# Reading the interface of a GrpE minibinder

The starting design is a 75-residue minibinder that lays two helices against a largely helical surface of its target, Protein GrpE.

Target sequence: MTTRKYPHEPHHEQSEGELRPETNDVAARKQVAALEGKIAELEAAAAEAKDRYLRLGADFENFKKRARQDQLETIQHASAELINRLLPGLDDLHKALEHSPKGIDPSWLKGVELSVRKLEDAFGAHGLEAIKSVGAPFDPKLHEAVGHEESREHPEDTVVAELRRGYRIRDRVVRPALVKVARRPELPTDGSPNPDQA

Starting binder sequence: NNGASPDEREINEAIDEILRKALKAFKESKNPSERALALALFLAFKNIAKQMKITDEVARLVKEFEEAIPEDAKQ

Predicted starting complex, target first:
């Protein structure tokens, strides 16, 4: 312990400034207690400042996340308008491939079809997805039925033909697919019992 | 690049691929059906290109394809 004793001078016996060992210990203990109190005060302030700093950092990260989400939403809406203008061109591509003349090299045609698929996948980066049609259950949110076909091979209300490809951007349908839907064959109209038809 | 987004670049890359295949078939194929399909694909892509920003590479392919079309077949 470094003792810093200062005798009090107002003594008539010239020992008025003399400090007894107990008096020095009391003054040292008061100074240590005061310093310990100040340290605790500073530690509490530092902890509070650290908590404020961490909270501000968390708030900033949440702000960045929201700003990124807002930017993505803005890009998606602008992309949807562009894609909607491109849909007639995509329809033309699919019609050209669907009605391609006979005698085309199958390897070349396959290569073109894969590249058109790659184009559709690039629109997928904008969120565009072709609506699944043939073989899927009919869903009035995704499909528009323009007719029915009798089918023994497909369950009733299964899409059996796609007349025009539909598209959605995420969960928003930009354009429904135009489809034909399976219907079970009816019983003969001549009054015959429904035979062993499945 | 004229400030196209990354998504527009992917679309341009896919168009580039298809146009190269179509141009090659249009110029080199002895099969009239392949040349007719190649022309139909080009016309569809030209309409697409009008609606978006295209790369210099796609623009070159479009110009090259147009130069390969006989004048009486152009619209």
């Amino acid at each position: 312990m470094t003792t810093r004793k200062y005798p009090h001078e107002p003594h008539h016996e010239q020992s008025e400034g003399e400090l007894r060992p107990e008096t020095n210990d009391v003054a040292a203990r008061k100074q240590v207690a005061a310093l310990e109190g100040k340290i605790a005060e500073l530690e509490a302030a530092a902890a509070e400042a650290k908590d404020r700093y961490l909270r501000l950092g968390a708030d900033f990260e949440n702000f960045k996340k929201r700003a990124r989400q807002d930017q993505l939403e803005t890009i998606q809406h602008a992309s949807a308008e562009l894609i909607n203008r491109l849909l007639p061109g995509l329809d033309d591509l699919h019609k050209a491939l669907e009605h391609s003349p006979k005698g085309i090299d199958p390897s070349w045609l396959k290569g073109v079809e894969l590249s058109v698929r790659k184009l559709e996948d690039a629109f997928g980066a904008h969120g565009l997805e072709a609506i699944k049609s043939v073989g899927a259950p009919f869903d009035p949110k995704l499909h528009e039925a323009v007719g029915h076909e009798e089918s023994r091979e497909h369950p009733e209300d299964t899409v059996v033909a796609e007349l025009r490809r539909g598209y959605r951007i995420r969960d928003r349908v930009v354009r429904p697919a135009l489809v034909k839907v399976a219907r079970r064959p009816e019983l003969p109209t001549d009054g015959s019992p429904n035979p062993d038809q499945a | 690049n004229n400030g196209a987004s990354p998504d527009e670049r992917e679309i341009n890359e896919a168009i580039d691929e298809i146009l190269r295949k179509a141009l090659k078939a249009f110029k080199e194929s002895k099969n009239p059906s392949e040349r007719a399909l190649a022309l139909a694909l080009f016309l569809a892509f030209k309409n697409i290109a009008k609606q978006m920003k295209i790369t210099d590479e796609v623009a070159r392919l479009v110009k090259e394809f147009e130069e390969a079309i006989p004048e009486d077949a152009k619209q």

The binder's first helix runs along the target from His126, past Leu119 and Ser115, to Trp108. A loop turns near target Gly103, and the second helix travels back past target Ile104 and Leu93 to Arg85.

All structures and binding outcomes here are computed, and none has been measured. Each step mutates the parent, meaning the best design so far, and is compared with it.

## Along the paired helices

Q: In the binder's first helix, Asp7 lies against target His126 and makes a backbone hydrogen bond with it, while Lys21 touches target Gly111 and hydrogen-bonds to Ser115. What is the call on Asp7Tyr with Lys21Asn: keep, cut, or indifferent?

A: Indifferent; predicted binding is flat, and the parent stays. Tyr7 reaches target Ser79 and Leu82 as well as His126, whereas Asn21 only grazes target Trp108 and Ser115. A gain at one site may offset a loss at the other.

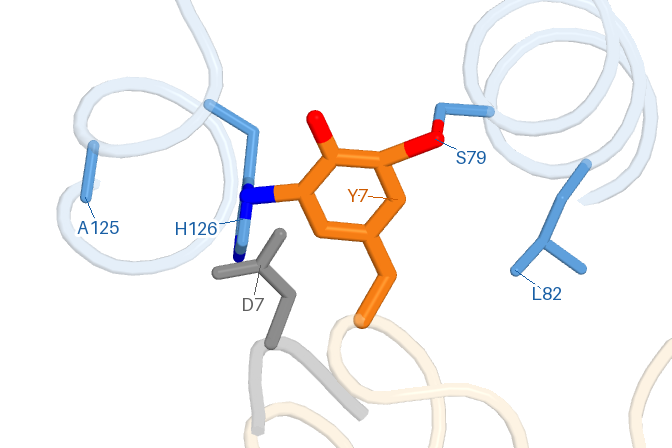
Asp7Tyr, with the old side chain gray, the new one orange, and target Ser79, Leu82, Ala125 and His126 blue. The close-ups each come from a single predicted structure, whose polar contacts are dashed; the text goes by what most predictions agree on, which may be fewer bonds.

Q: Binder Lys21 meets target Gly111 and Ser115, and Gln51, in the binder's second helix, rests on target Arg85. What happens to binding with Lys21Tyr and Gln51Trp?

A: It likely goes down. No reliable bound arrangement emerges, so new contacts cannot be read. Bulky rings may fit poorly where flexible polar chains sat, but either mutation could be responsible.

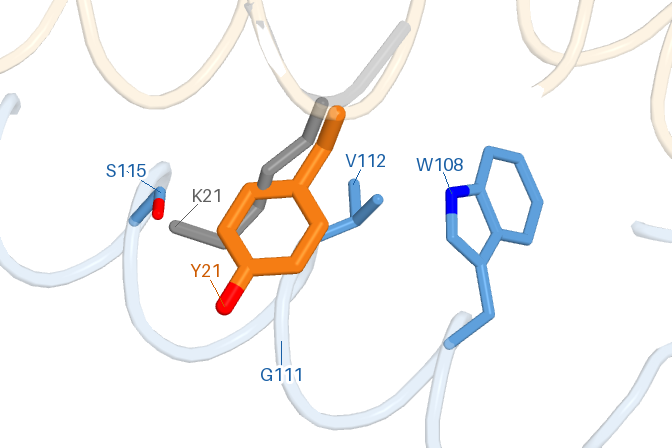
Lys21Tyr beside target Trp108, Gly111, Val112 and Ser115.

Q: The binder's first-helix Ile11 nestles against target Leu119, Phe123 and His126, and its second-helix Leu41 against target Val112. Does Ile11His with Leu41Val sacrifice binding strength?

A: Yes, predicted strength is sacrificed, and the binder's placement becomes uncertain. Histidine is more polar than isoleucine and valine is shorter than leucine, so either could loosen the hydrophobic contact.

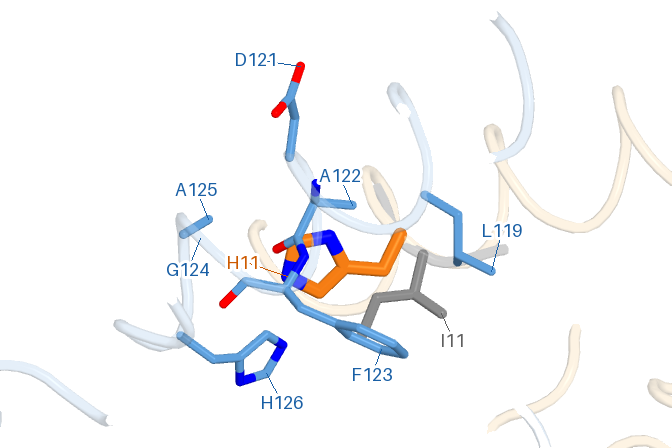
Ile11His laid onto the parent's pose, with target Leu119, Ala122, Phe123 and His126 among the residues drawn.

Q: Binder Ala14, in the first helix, touches target Leu119. Does Ala14Pro strengthen the binder's hold on the target?

A: Yes, it is predicted to strengthen binding, and this variant becomes the parent. Pro14 keeps the contact with target Leu119 and adds Lys118. Proline usually strains a helix, but here the extra nonpolar surface of its ring may outweigh that cost.

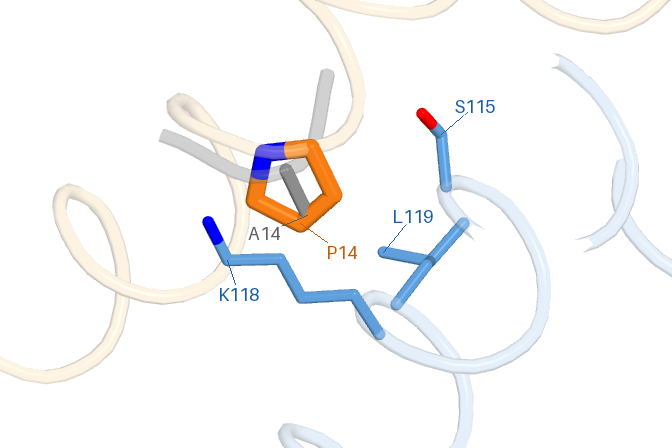
Ala14Pro beside target Ser115, Lys118 and Leu119.

Q: Binder Ala44, in the second helix, sits against target Asp92 and Leu93. Give me a call on Ala44Gln: keep, cut, or indifferent?

A: Indifferent; computed binding is level, so Ala44 stays. Gln44 touches target Asp92 but no longer Leu93. Elsewhere, binder Glu10 gains a hydrogen bond to target His126 and binder Ile48 loses target Leu86, changes that may roughly cancel.

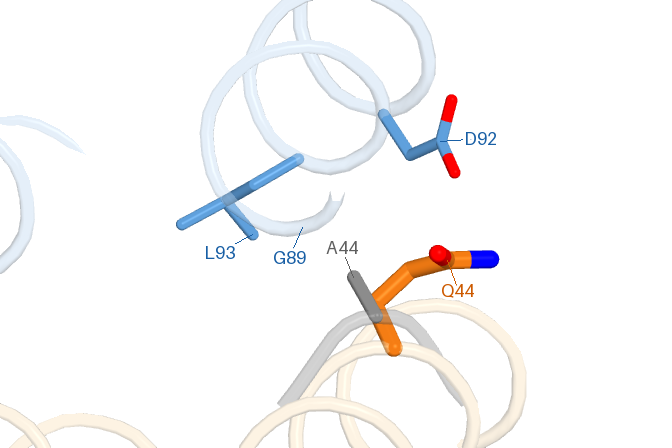
Ala44Gln beside target Gly89, Asp92 and Leu93.

## Around target Trp108

Q: Binder Glu34, early in the second helix, leans on target Ile104 and Trp108. It also hydrogen-bonds to the backbone of target Asp105, close to that residue's own negative charge. What happens to binding in the Glu34Val variant?

A: It likely drops sharply, and no dependable pose is found. Valine removes the charge repulsion, but it is short and branched near the backbone, and may fail to reach the surface that glutamate covers.

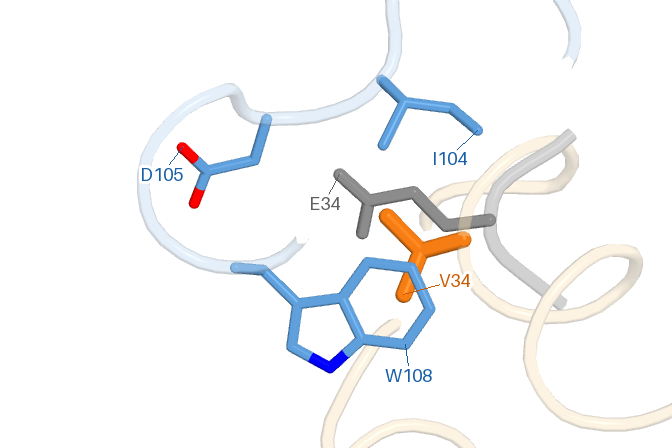
Glu34Val overlaid on the parent's pose, near target Ile104, Asp105 and Trp108.

Q: In this parent, binder Lys21 touches target Gly111 and Val112, hydrogen-bonds to Ser115 and makes a backbone hydrogen bond with Trp108. Asn31, in the binder's loop, bonds to the backbone of target Gly103. Does Lys21Thr with Asn31Gln sacrifice binding strength?

A: Yes, a great deal of predicted strength is lost, and the complex is poorly defined. Threonine is shorter and less suited to helices than lysine, while glutamine could misplace the loop's hydrogen bond. Their effects cannot be separated.

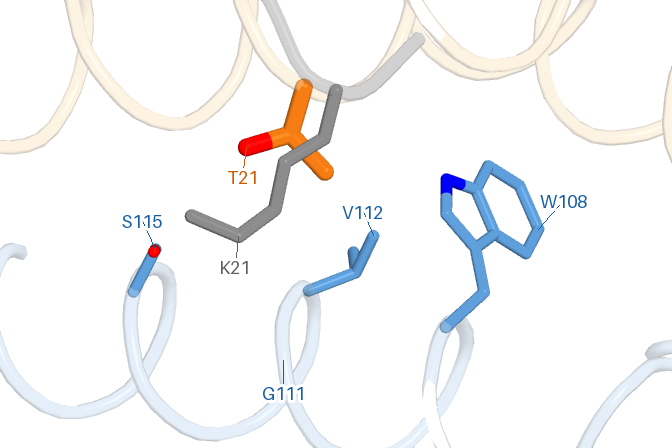
Lys21Thr laid onto the parent's pose, near target Trp108, Gly111, Val112 and Ser115.

Q: Binder Ala25 and Ala38, one on each helix, both touch target Trp108. Does Ala25Gly with Ala38Leu strengthen the hold?

A: No, modelled binding gets far weaker, with no trustworthy placement. Glycine removes a contacting methyl group and can loosen a helix, while leucine may crowd the tryptophan ring.

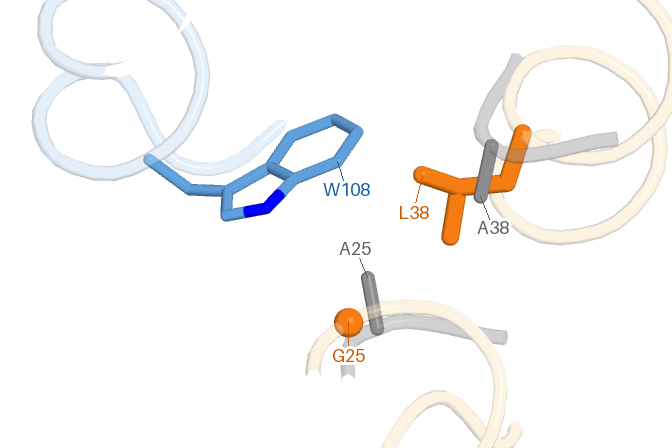
Ala38Leu and Ala25Gly overlaid on the parent's pose around target Trp108.

## From target His126 to the middle of the interface

Q: Binder Asp7 touches target His126 and hydrogen-bonds to it. Is Asp7His a keep, a cut, or indifferent?

A: Indifferent; predicted binding hardly moves, and the parent is retained. His7 still lies against target His126 without the hydrogen bond, which suggests that this bond contributes little.

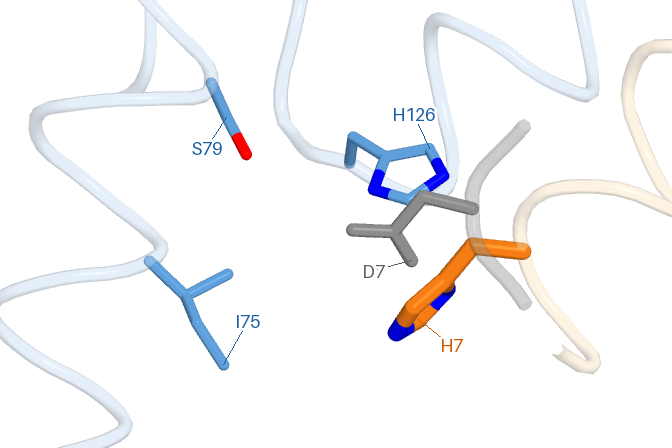
Asp7His beside target Ile75, Ser79 and His126.

Q: The binder's first-helix Ile18 presses on target Ser115 and Val116, and its second-helix Ile48 on target Leu86 and Gly89. What happens to binding with Ile18Tyr and Ile48Phe?

A: It likely falls steeply, leaving no clear pose to inspect. Both mutations put a large ring in place of a compact side chain, so crowding at either site is plausible.

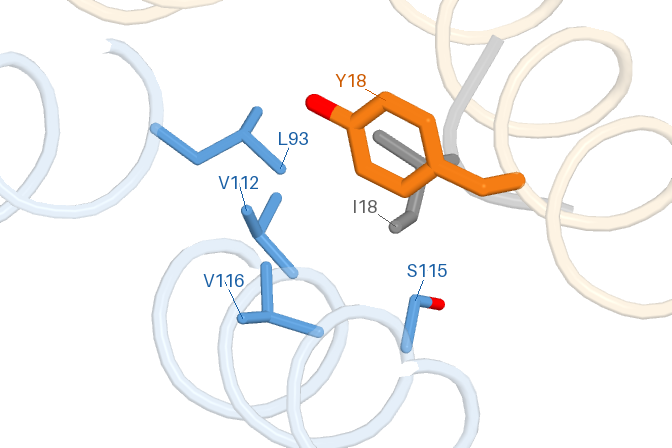
Ile18Tyr beside target Leu93, Val112, Ser115 and Val116.

Q: Binder Ile18 faces target Ser115 and Val116, and binder Gln51 meets target Arg85. Does Ile18Tyr with Gln51Leu sacrifice binding strength?

A: Yes, the predicted loss is large, and the placement is again unresolved. Two large losses share Ile18Tyr, pointing to limited room at that position, although the mutation is not tested alone.

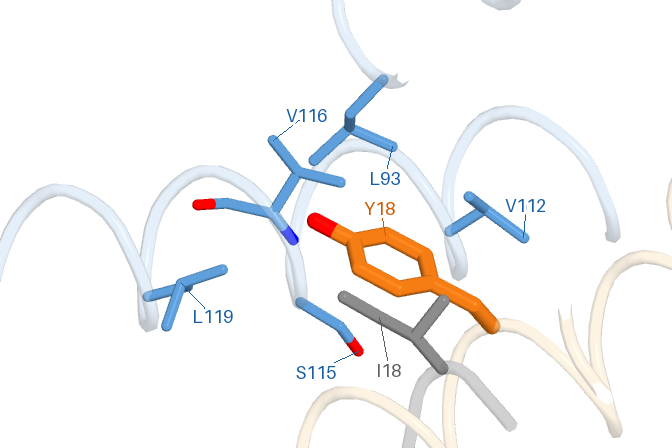
Ile18Tyr laid onto the parent's pose, near target Leu93, Val112, Ser115, Val116 and Leu119.

Q: Binder Lys21 lies along target Gly111 and Val112, with hydrogen bonds to Trp108 and Ser115. Does Lys21Gln alone strengthen the hold?

A: No, computed binding is much weaker, and the binder cannot be placed reliably. Lysine's length or charge may matter in this parent. Yet asparagine is tolerated alongside Asp7Tyr in the starting design, a difference the contacts do not explain.

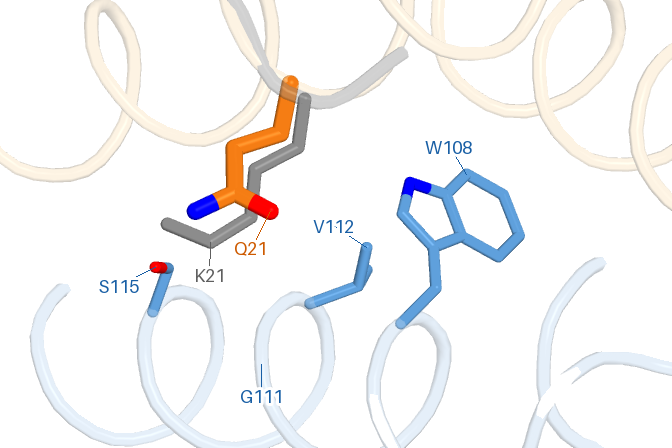
Lys21Gln overlaid on the parent's pose, near target Trp108, Gly111, Val112 and Ser115.

Q: Binder Asp7 bonds to target His126, and binder Leu41 now meets target Leu97 and Val112. Give me a call on Asp7Glu with Leu41Glu: keep, cut, or indifferent?

A: Cut; predicted binding worsens greatly, with no convincing pose. Since position 7 accepts quite different side chains, the likelier cause is Glu41, which would bury a charge among hydrophobic neighbours.

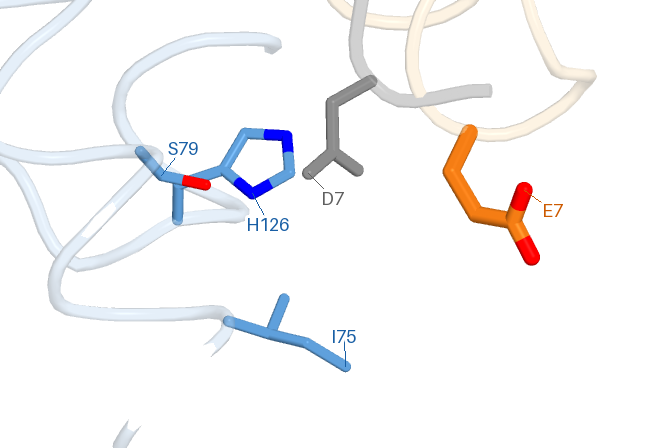
Asp7Glu laid onto the parent's pose, near target Ile75, Ser79 and His126.

## The second helix and its first-helix partners

Q: In the binder's second helix, Ser33 touches target Pro101, and Asn47 just brushes target Asp92. What happens to binding with Ser33Asp and Asn47Lys?

A: It likely goes up, and both mutations join Pro14 in the parent. Asp33 stays on target Pro101, while Lys47 contacts target Gly89 and forms a salt bridge with Asp92. Binder Glu34 loses its hydrogen bond to target Asp105. The new charge pair is a plausible source of the gain, though neither mutation is isolated.

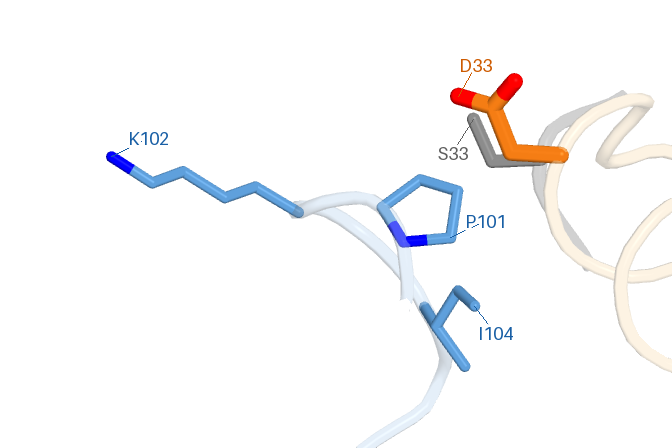
Ser33Asp beside target Pro101, Lys102 and Ile104.

Q: Binder Ala38 sits against target Trp108. Does Ala38Ile sacrifice binding strength?

A: Yes, expected strength drops heavily, and the pose is uncertain. Together with the earlier variant containing Leu38, this single mutation suggests that the tryptophan leaves room for only a small side chain.

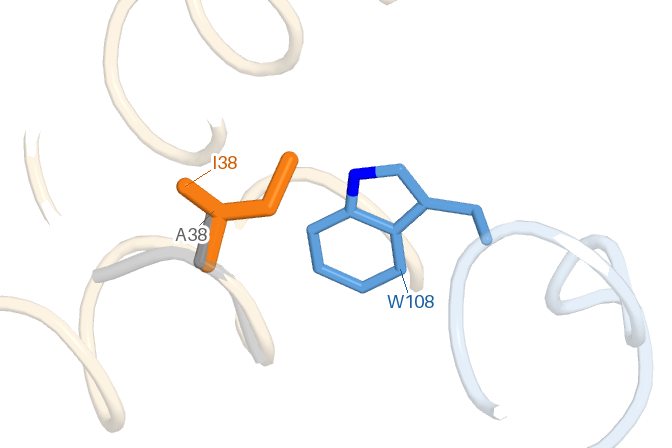
Ala38Ile overlaid on the parent's pose beside target Trp108.

Q: Binder Ile48 touches target Leu86 and Gly89. Does Ile48Asn strengthen the hold?

A: No, predicted binding stays roughly where it was, so Ile48 remains. Asn48 meets target Pro88 and Gly89 and hydrogen-bonds to Asp92, while binder Lys47 loses its close packing against Gly89 and Asp92. The polar bond may make up for the lost packing.

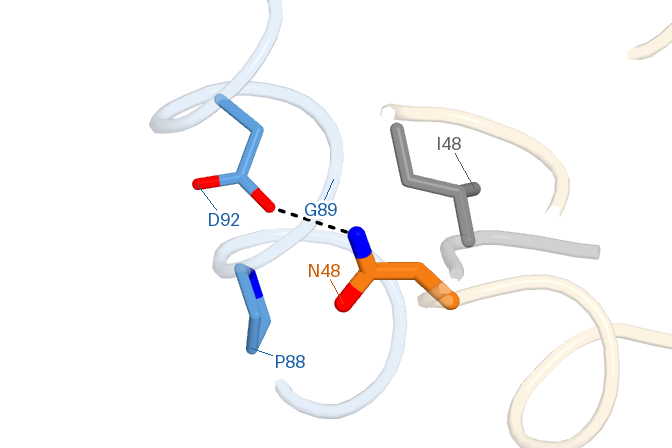
Ile48Asn with the parent laid onto the new pose, near target Pro88, Gly89 and Asp92.

Q: Binder Ile18 contacts target Ser115 and Val116, and binder Phe45, in the second helix, spans target Leu93 and Leu119. What is the call on Ile18Glu with Phe45Lys: keep, cut, or indifferent?

A: Cut; modelled binding is far worse, with no well-defined complex. Both mutations put charges into the hydrophobic middle of the interface, where shedding their bound water is probably costly.

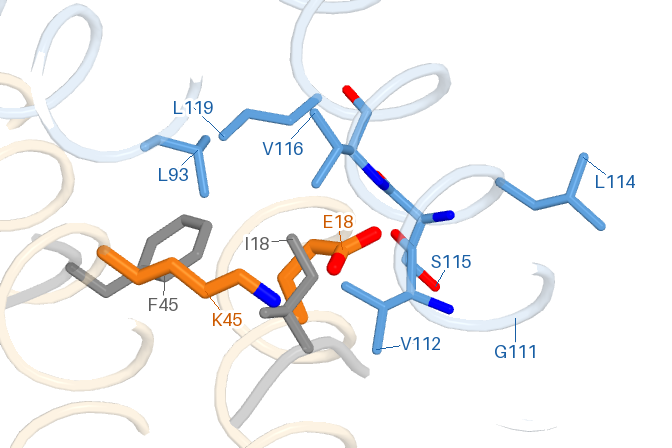
Ile18Glu and Phe45Lys laid onto the parent's pose, with target residues including Leu93, Ser115, Val116 and Leu119.

Q: Binder Asp7 touches and hydrogen-bonds to target His126. Binder Glu34 rests on target Ile104 and Trp108, near the like charge of Asp105. What happens to binding with Asp7Leu and Glu34Phe?

A: It likely goes up, and both mutations are carried forward. Leu7 settles among target Leu82, Ile83, Ala122, Phe123 and His126, while Phe34 covers target Ile104 and Trp108 without the repulsion. Either could help: leucine suits a largely nonpolar patch, and phenylalanine has reach that valine lacks.

Other contacts shift too. Binder Glu8 gains target Leu82, binder Glu10 bonds to target His126, and binder Lys21 adds packing against target Trp108. Binder Ile11 loses target Phe123, and binder Lys21 and Asn31 lose their respective hydrogen bonds to target Ser115 and Gly103.

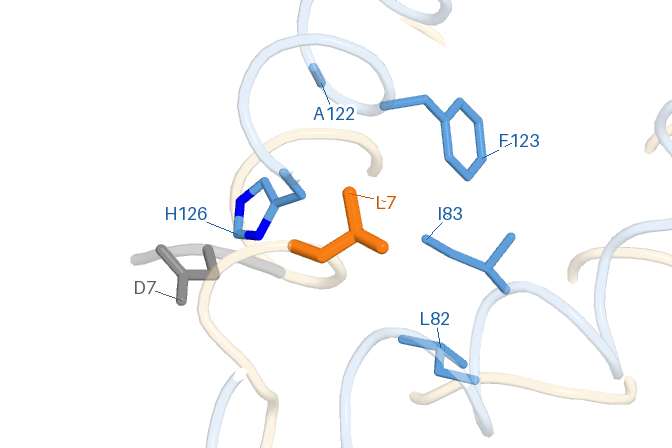
Asp7Leu with the previous parent laid onto the new pose, near target Leu82, Ile83, Ala122, Phe123 and His126.

## The whole interface

The best design overall carries Asp7Leu, Ala14Pro, Ser33Asp, Glu34Phe and Asn47Lys. It is predicted to bind far better than the start, and its interface is modelled with confidence.

Final binder sequence: NNGASPLEREINEPIDEILRKALKAFKESKNPDFRALALALFLAFKKIAKQMKITDEVARLVKEFEEAIPEDAKQ

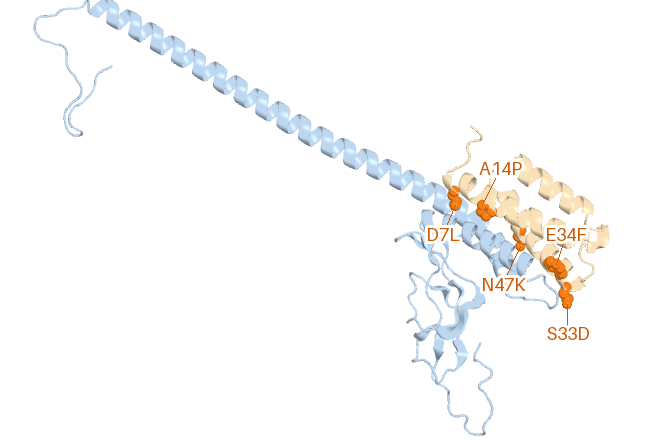
The final complex, with the target pale blue, the binder pale orange and the side chains that differ from the start as orange spheres.

Against GrpE, the predictions favor a closely fitted hydrophobic face. Binder Ile11, Pro14, Ile18, Leu37, Leu41 and Phe45 supply it, covering target residues such as Leu93, Leu97, Trp108, Val116 and Leu119. Proline at 14 is the only mutation shown to improve predicted binding on its own. Binder Leu7 and Phe34, favored as a pair, extend this face toward target Phe123 at one end and Ile104 at the other.

Around target Trp108, the predictions favor keeping binder Ala38 small and retaining Lys21, with less direct support for Ala25. At the edges, the best design pairs opposite charges: binder Glu17 with target Lys118, and binder Lys47, introduced alongside Asp33, with target Asp92. Binder positions 44 and 48 each tolerate a polar amide.

The predictions argue against bulk at binder position 38, valine at 34 and glutamine at 21. From paired mutations, and so less firmly, they also argue against a large ring at 18 and against polar or charged side chains at 11, 18, 41 and 45.